# Side-chain swaps in a minibinder against a DUF3127 domain-containing protein

The starting design is a 70-residue minibinder that lays two helices across the strands and loops of its target, a DUF3127 domain-containing protein. The structures and binding effects described here may be plausible, but all are computed, not measured.

Target sequence: MSMQVKGTLLQILKLESGVSKAGKEWKKQDFVIETNEQFPKKVCFTLFGDKISLIDGISEGTEIEVFFSLESRDFNGKWYHNINAWKIENAGAASSARNFPPEFTSGDIPPEPGDDSGNDLPF

Starting design: SMYAEIQRRLIRETFSLYIDLIDRAAERAGGKMSEEEIDSKYQQAWQIAENMTPAELRAMKREAEAALAQ

Modelled complex:
Amino acid sequence: MSMQVKGTLLQILKLESGVSKAGKEWKKQDFVIETNEQFPKKVCFTLFGDKISLIDGISEGTEIEVFFSLESRDFNGKWYHNINAWKIENAGAASSARNFPPEFTSGDIPPEPGDDSGNDLPF
Amino acid sequence: SMYAEIQRRLIRETFSLYIDLIDRAAERAGGKMSEEEIDSKYQQAWQIAENMTPAELRAMKREAEAALAQ
Repeated sequence: MSMQVKGTLLQILKLESGVSKAGKEWKKQDFVIETNEQFPKKVCFTLFGDKISLIDGISEGTEIEVFFSLESRDFNGKWYHNINAWKIENAGAASSARNFPPEFTSGDIPPEPGDDSGNDLPF
Repeated sequence: SMYAEIQRRLIRETFSLYIDLIDRAAERAGGKMSEEEIDSKYQQAWQIAENMTPAELRAMKREAEAALAQ
């Protein structure tokens, strides 16, 4: 089942990484959006492995649409939940270029990671 | 803190063992597990491990090691 939600990118969390005993490199990175609903909600998504590149070049404060899957697992009588992102679209980035049509031949500027210096108190 | 560092190391070590278990299960399934299912299993393993105490992680680690030895 395909699920998606629009929101503002609030935070990109710390990259976690390692190497398995068999030598497989792995990495994961979570990010948080705030939905743009009447009563906004925070949603924390997980990017695993190759999916981490989906957030490259997207700055905190950018409006994005996140395509994700949900699943849960019972472990020792407690349910654990995952919100796994598999596609991200930049929903609101084009406004500054509105005056002229963009050129289509030079659009592969690499994304730049943002500095994470904010502290927010609202939960 | 020393507790948080110990816990984080145990999470990564336990998760790394579960990656190997999941990969072996996928190989034994002969291509019947999709990449999406495999990725889902990785992410479930991490979520579980991240919520465990060091004592629980040591137990999960022993169970994973025993399972890999089979």

On binder helix 1, Arg12, Phe15 and Ile19 gather around target Trp26, while Asp20 hydrogen-bonds to target Ser20, Lys21 and Ala22. Helix 2 runs past target Glu71, Arg73 and Asn82, bringing binder Ile48 against target Phe75 and Tyr80. Every swap is in the binder, and each variant is made from, and compared with, the best design so far.

## 1. p.Ile19Asn

If p.Ile19Asn is made, the binder is predicted to bind about equally well. Isoleucine rests against target Ser20 and Trp26, which the polar asparagine only grazes. Binder Ser16 also loses its hold on both, but new hydrogen bonds from binder Arg12 and Asp23 may compensate. The starting design stays.

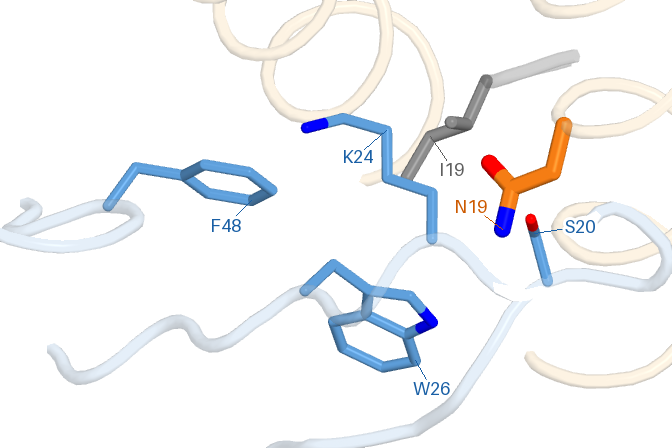
Close-up of p.Ile19Asn, with the old side chain gray, the new one orange, and target Ser20, Lys24, Trp26 and Phe48 blue. Each close-up shows one of several predicted models, with close polar atoms joined by dashes; the discussion ignores those that don't recur across predictions.

## 2. p.Arg12Lys

From what the model says, p.Arg12Lys likely has little effect on binding. Either side chain reaches from helix 1 to lie against target Trp26, so a long, positively charged residue of either kind seems adequate. Arg12 is kept.

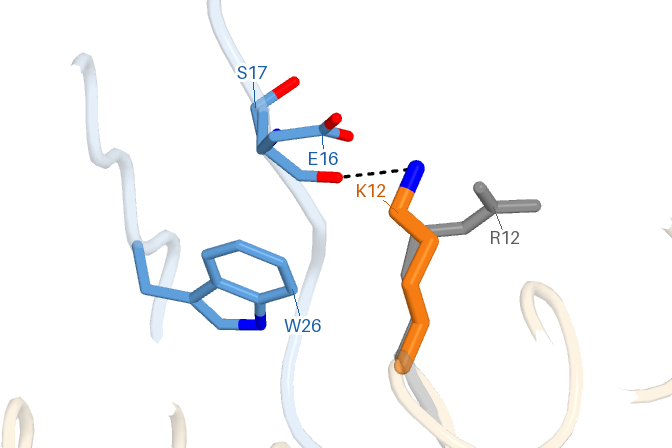
The p.Arg12Lys swap beside target Glu16, Ser17 and Trp26.

## 3. p.Tyr42Phe/p.Gln44Ile

With p.Tyr42Phe/p.Gln44Ile, predicted target engagement is comparable to the best design so far. On helix 2, Phe42 still meets target Phe48 but lacks the hydroxyl that bonded to target Lys24. Ile44 trades a hydrogen bond to target Glu71 for broader packing across target Glu71, Arg73, His81 and Asn82. The gains and losses may cancel, and neither swap is kept.

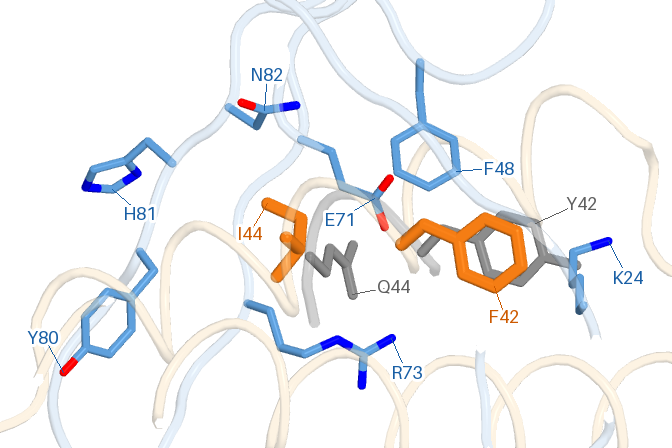
The p.Tyr42Phe/p.Gln44Ile pair with target Lys24, Phe48, Glu71, Arg73 and Asn82.

## 4. p.Lys41Tyr/p.Gln44Thr

If p.Lys41Tyr/p.Gln44Thr is introduced, the binder is expected to bind far better. Lys41 on helix 2 holds a positive charge close to target Arg73, which is also positive. Tyrosine instead lays a neutral ring against that arginine and against Leu121 and Phe123 in the target's tail. Thr44 gives up glutamine's bond to target Glu71, hydrogen-bonds to target Arg73 and Asn82, and also touches target Phe123.

Relieving repulsion while engaging the tail is a plausible explanation, though the credit cannot be divided between the swaps. Both carry forward.

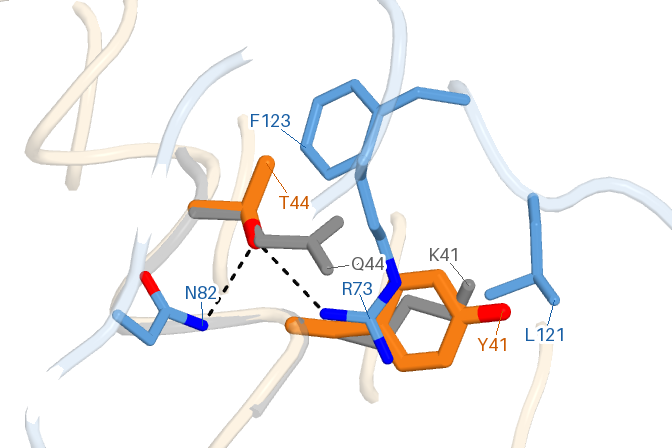
The p.Lys41Tyr/p.Gln44Thr pair with target Arg73, Asn82, Leu121 and Phe123, the old binder overlaid on the new pose.

## 5. p.Glu36Asn

The model suggests that p.Glu36Asn leaves binding about the same. Glu36, early in helix 2, has no steady partner, whereas asparagine hydrogen-bonds to target Lys51. Binder Arg28 meanwhile loses contact with target Asp120. A peripheral bond competing with water may be worth little, and Glu36 stays.

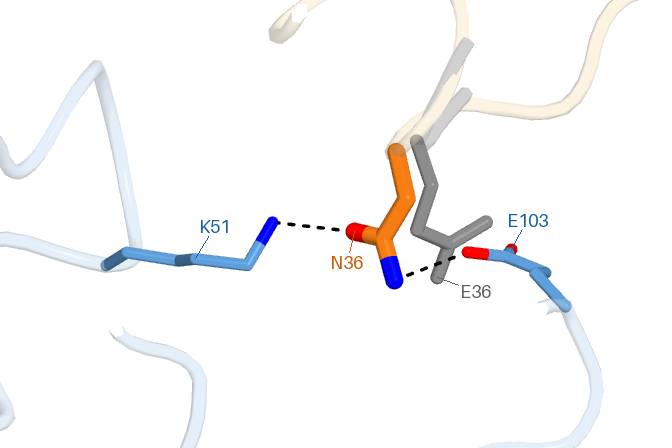
The p.Glu36Asn swap with target Lys51 and Glu103.

## 6. p.Tyr42Phe

For p.Tyr42Phe alone, computed engagement is on a par with the best design so far. The hydrogen bond to target Lys24 becomes a packing contact, and the ring remains against target Phe48. The hydroxyl therefore looks dispensable, but removing it offers no clear gain, so Tyr42 remains.

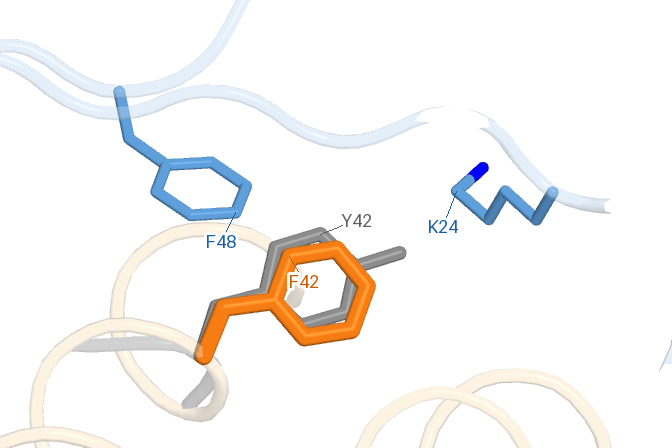
The p.Tyr42Phe swap beside target Lys24 and Phe48.

## 7. p.Trp46Asp

Make p.Trp46Asp, and the binder is predicted to hold the target about as well. Tryptophan on helix 2 spreads over target Glu16, Trp26 and Lys28. Aspartate reaches only the lysine but forms a salt bridge with it, as binder Glu50 now does too. Charge pairing may make up for the lost aromatic surface. Trp46 is retained.

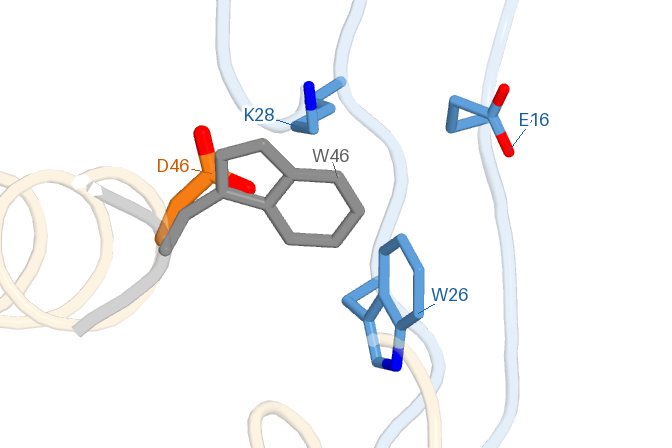
The p.Trp46Asp swap with target Glu16, Trp26 and Lys28.

## 8. p.Gln43Lys

According to the model, p.Gln43Lys likely makes little difference to binding. Both residues sit against target Thr46 and Phe48 from helix 2, and lysine adds hydrogen bonds to target Asn84 and the backbone of target Thr46. Helix 1, however, loses contacts with target Asp120 and Pro122, possibly offsetting them. The swap is not adopted.

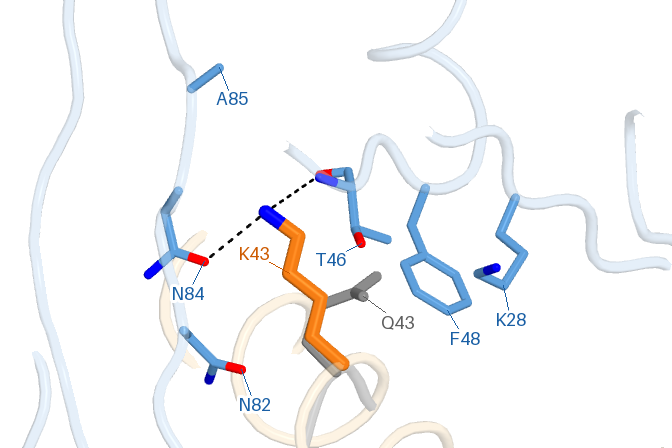
The p.Gln43Lys swap among target Thr46, Phe48, Asn82 and Asn84.

## 9. p.Asp20Leu

With p.Asp20Leu, predicted engagement is reduced relative to the best design so far. Asp20 on helix 1 hydrogen-bonds to target Ser20 and the backbone of target Lys21 and Ala22. Leucine merely leans on the serine, and a new salt bridge between binder Glu65 and target Lys21 does not appear to compensate. A carboxylate suits a loop's exposed backbone NH groups, which probably explains the preference. Asp20 stays.

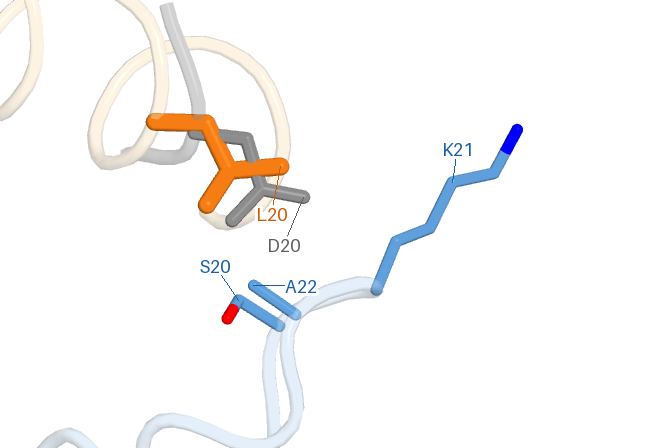
The p.Asp20Leu swap beside target Ser20, Lys21 and Ala22.

## 10. p.Gln47Asn/p.Asn51Asp

If p.Gln47Asn/p.Asn51Asp is made, the binder is predicted to bind better. Late in helix 2, Gln47 only brushes the target, whereas the shorter asparagine settles against target Tyr80 and hydrogen-bonds to target Asn82 and the backbone of target His81. Asp51 preserves the packing against target Tyr80, adding a hydrogen bond to it and a salt bridge to target Lys78.

The closer polar fit apparently outweighs contacts lost between helix 1 and the target's tail. Either swap could be responsible, and both carry forward.

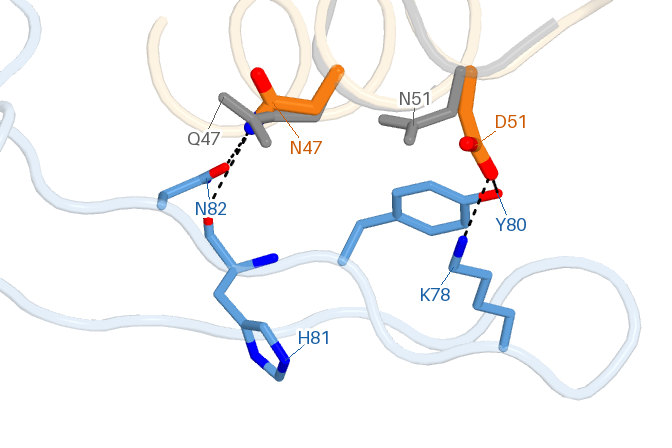
The p.Gln47Asn/p.Asn51Asp pair with target Lys78, Tyr80, His81 and Asn82.

## 11. p.Ser40Asp/p.Ile48Val

From what the model says, p.Ser40Asp/p.Ile48Val likely leaves binding much as it is. Ser40 on helix 2 hydrogen-bonds to target Glu71 and Arg73; aspartate loses those bonds and puts a like charge near the glutamate. Val48 preserves the packing against target Phe75 and Tyr80. A new salt bridge from binder Asp39 to target Lys51 may soften the losses. Neither swap is kept.

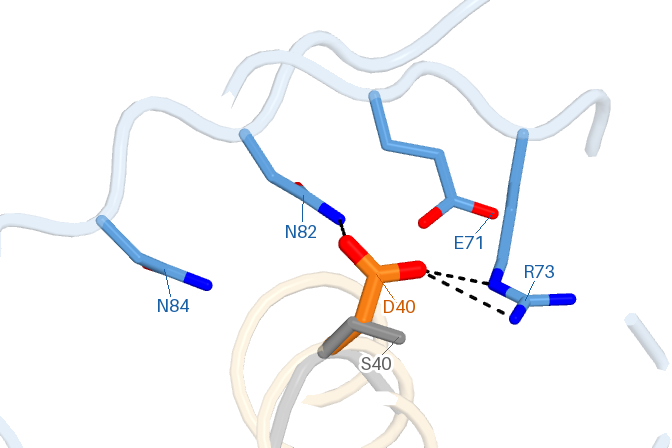
The p.Ser40Asp swap with target Glu71, Arg73, Asn82 and Asn84, the old binder overlaid on the new pose.

## 12. p.Arg8Lys/p.Tyr42Met

Modelled engagement with p.Arg8Lys/p.Tyr42Met is comparable to the best design so far. Lys8 on helix 1 maintains the salt bridge to target Glu16. Met42 loses the hydrogen bond to target Lys24 but still covers target Phe48, suggesting that nonpolar bulk can serve here without a ring. Both swaps are set aside.

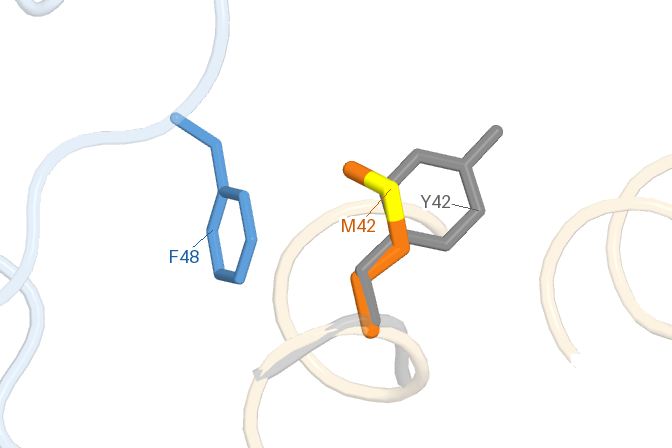
The p.Tyr42Met swap beside target Phe48, the old binder overlaid on the new pose.

## 13. p.Ile48Asn

If p.Ile48Asn is introduced, the binder is expected to bind far worse. Like isoleucine, asparagine contacts target Phe75 and Tyr80, and it even adds a hydrogen bond to the tyrosine. Nearby, binder Asn47 loses its bond to the backbone of target His81, and binder Asp51 stops packing against target Tyr80.

The likely problem is burying a polar amide against aromatic rings, at a cost the new bond cannot repay. That fits the tolerance of nonpolar valine in variant 11. Ile48 stays.

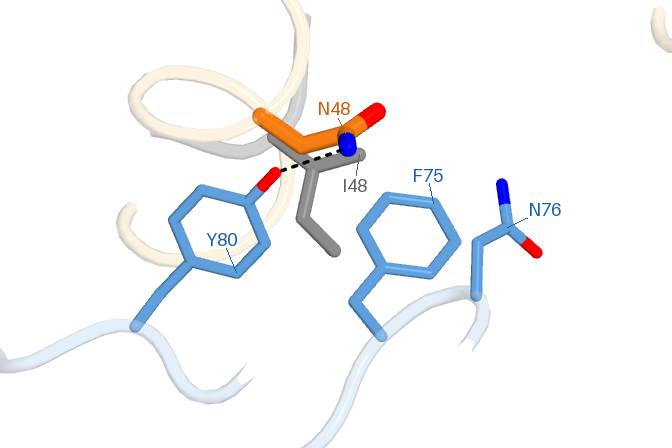
The p.Ile48Asn swap with target Phe75, Asn76 and Tyr80.

## 14. p.Gln43Gly

The model indicates that p.Gln43Gly likely enhances binding. Glutamine rests on target Thr46, while glycine hardly reaches target Phe48 and Asn82, so its own contacts do not explain the gain. Elsewhere, binder Arg24 and Glu35 form salt bridges with target Asp120 and Lys51 respectively, and binder Asp39 meets target Phe48, though binder Asn47 loses its bond to target Asn82.

Glycine usually destabilizes a helix, but removing the side chain may let this one seat more comfortably. Gly43 carries forward.

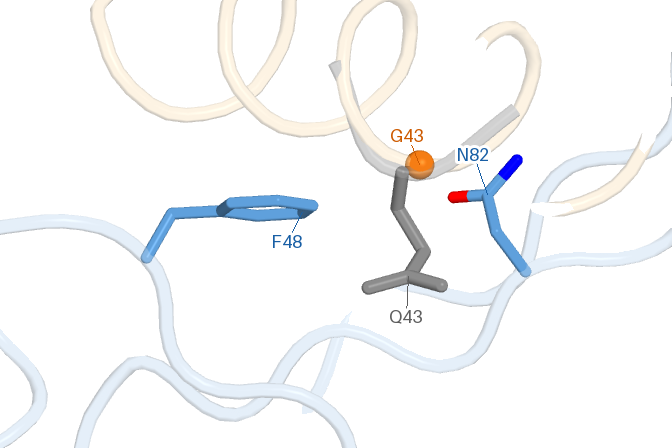
The p.Gln43Gly swap with target Phe48 and Asn82, the old binder overlaid on the new pose.

## 15. p.Thr53Ser

For p.Thr53Ser, predicted engagement is about level with the best design so far. The position lies in the loop after helix 2, where neither residue makes lasting contact with the target, so losing a methyl group presumably matters little. Thr53 remains.

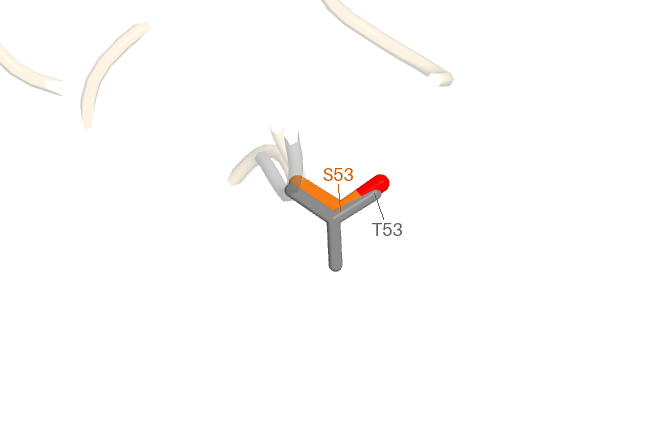
The p.Thr53Ser swap, with no target residue near enough to draw.

## 16. p.Leu21His/p.Tyr41Gly

Make p.Leu21His/p.Tyr41Gly, and the binder is predicted to bind worse. His21 on helix 1 loses leucine's faint contact with target Leu121. Gly41 gives up tyrosine's packing against target Leu121 and Phe123 and only skims target Arg73. Binder Tyr18 and Ile22 also lose contacts with the target's tail. The missing ring seems the likelier cause, although this pair does not isolate it. Neither swap is kept.

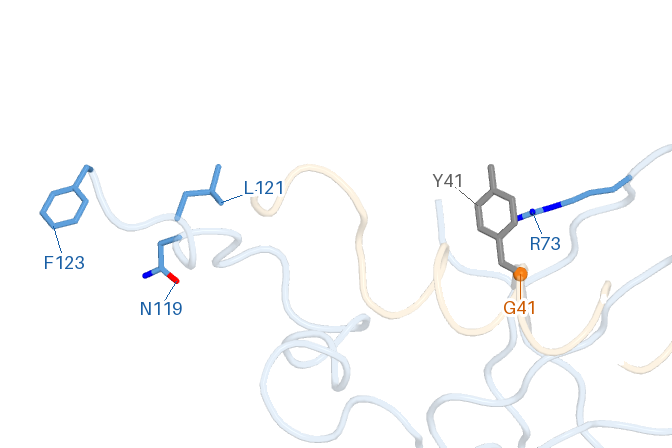
The p.Tyr41Gly swap with target Arg73, Asn119, Leu121 and Phe123.

## 17. p.Ala25Leu/p.Asp51Asn

Going by the model, p.Ala25Leu/p.Asp51Asn likely has little net effect on binding. Leu25 on helix 1 presses against target Asn119, which alanine scarcely reaches, and binder Tyr18 and Leu21 gain contact with target Leu121. Asn51 still touches target Tyr80 but loses the hydrogen bond to it and the salt bridge to target Lys78. Either the changes balance or those polar contacts matter only modestly. Ala25 and Asp51 stay.

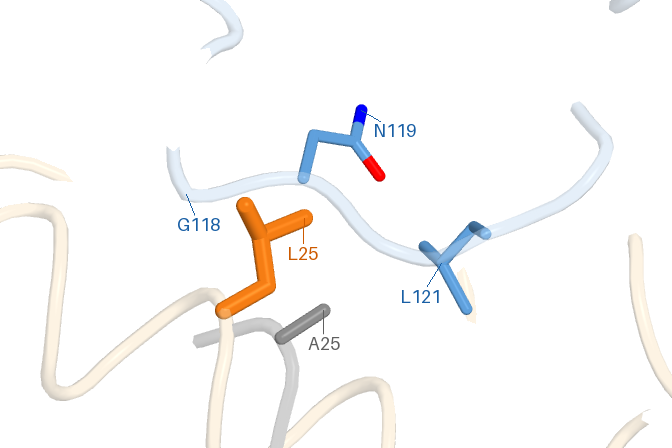
The p.Ala25Leu swap beside target Gly118, Asn119 and Leu121.

## 18. p.Glu36Asp

With p.Glu36Asp, computed engagement is comparable to the best design so far. Glutamate lightly brushes target Ser69 and Trp86, whereas aspartate forms a salt bridge with target Lys51. That lysine already pairs with binder Glu35 and Asp39, so another acid may add little. Glu36 is retained.

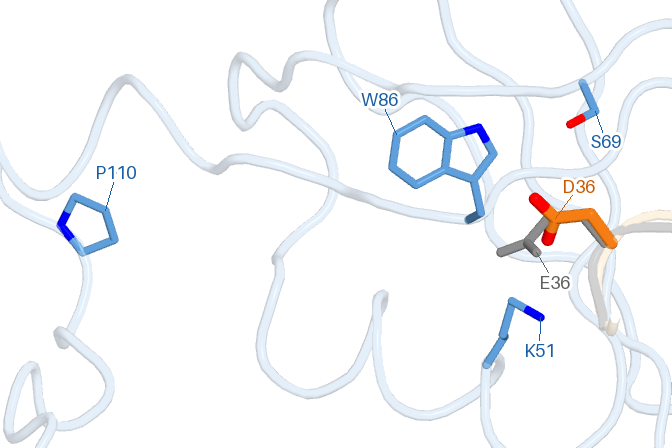
The p.Glu36Asp swap with target Lys51, Ser69, Trp86 and Pro110.

## What this target wants from a binder

The best design overall is variant 14, which carries p.Lys41Tyr/p.Gln43Gly/p.Gln44Thr/p.Gln47Asn/p.Asn51Asp. It is predicted to bind far better than the start, and its interface is modelled with confidence.

Final design: SMYAEIQRRLIRETFSLYIDLIDRAAERAGGKMSEEEIDSYYGTAWNIAEDMTPAELRAMKREAEAALAQ

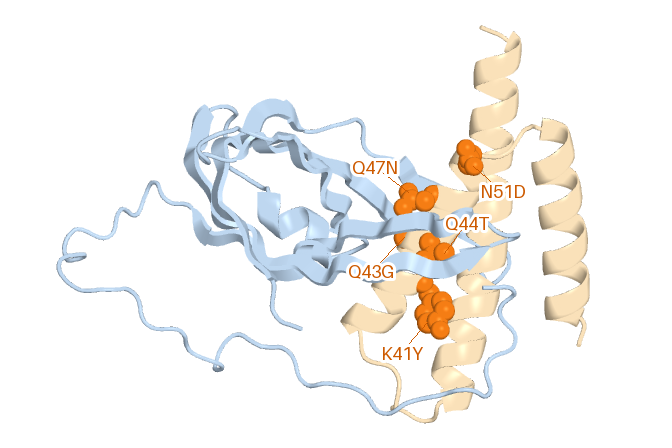
The whole final complex, with the target pale blue, the binder pale orange, and side chains that differ from the start as orange spheres.

On binder helix 2, the predictions favor Tyr41 together with Thr44, a neutral ring and a small hydrogen-bonding residue that engage target Arg73 and the hydrophobic tail. They favor a nonpolar side chain at binder position 48, against target Phe75 and Tyr80, and glycine over glutamine at 43. The short polar pair Asn47 and Asp51 suits the target strand around Lys78 to His81. On binder helix 1, they favor Asp20 to accept hydrogen bonds from target Ser20 and the loop beside it.

Binder positions 8, 12, 19, 36, 42 and 46 tolerate the alternatives tried, and an extra hydrogen bond or salt bridge does not reliably improve predicted binding. The predictions argue against a polar amide at 48 and a hydrophobic replacement for Asp20. Less directly, since the evidence comes from paired swaps, they also argue against a positive charge or a missing side chain at 41.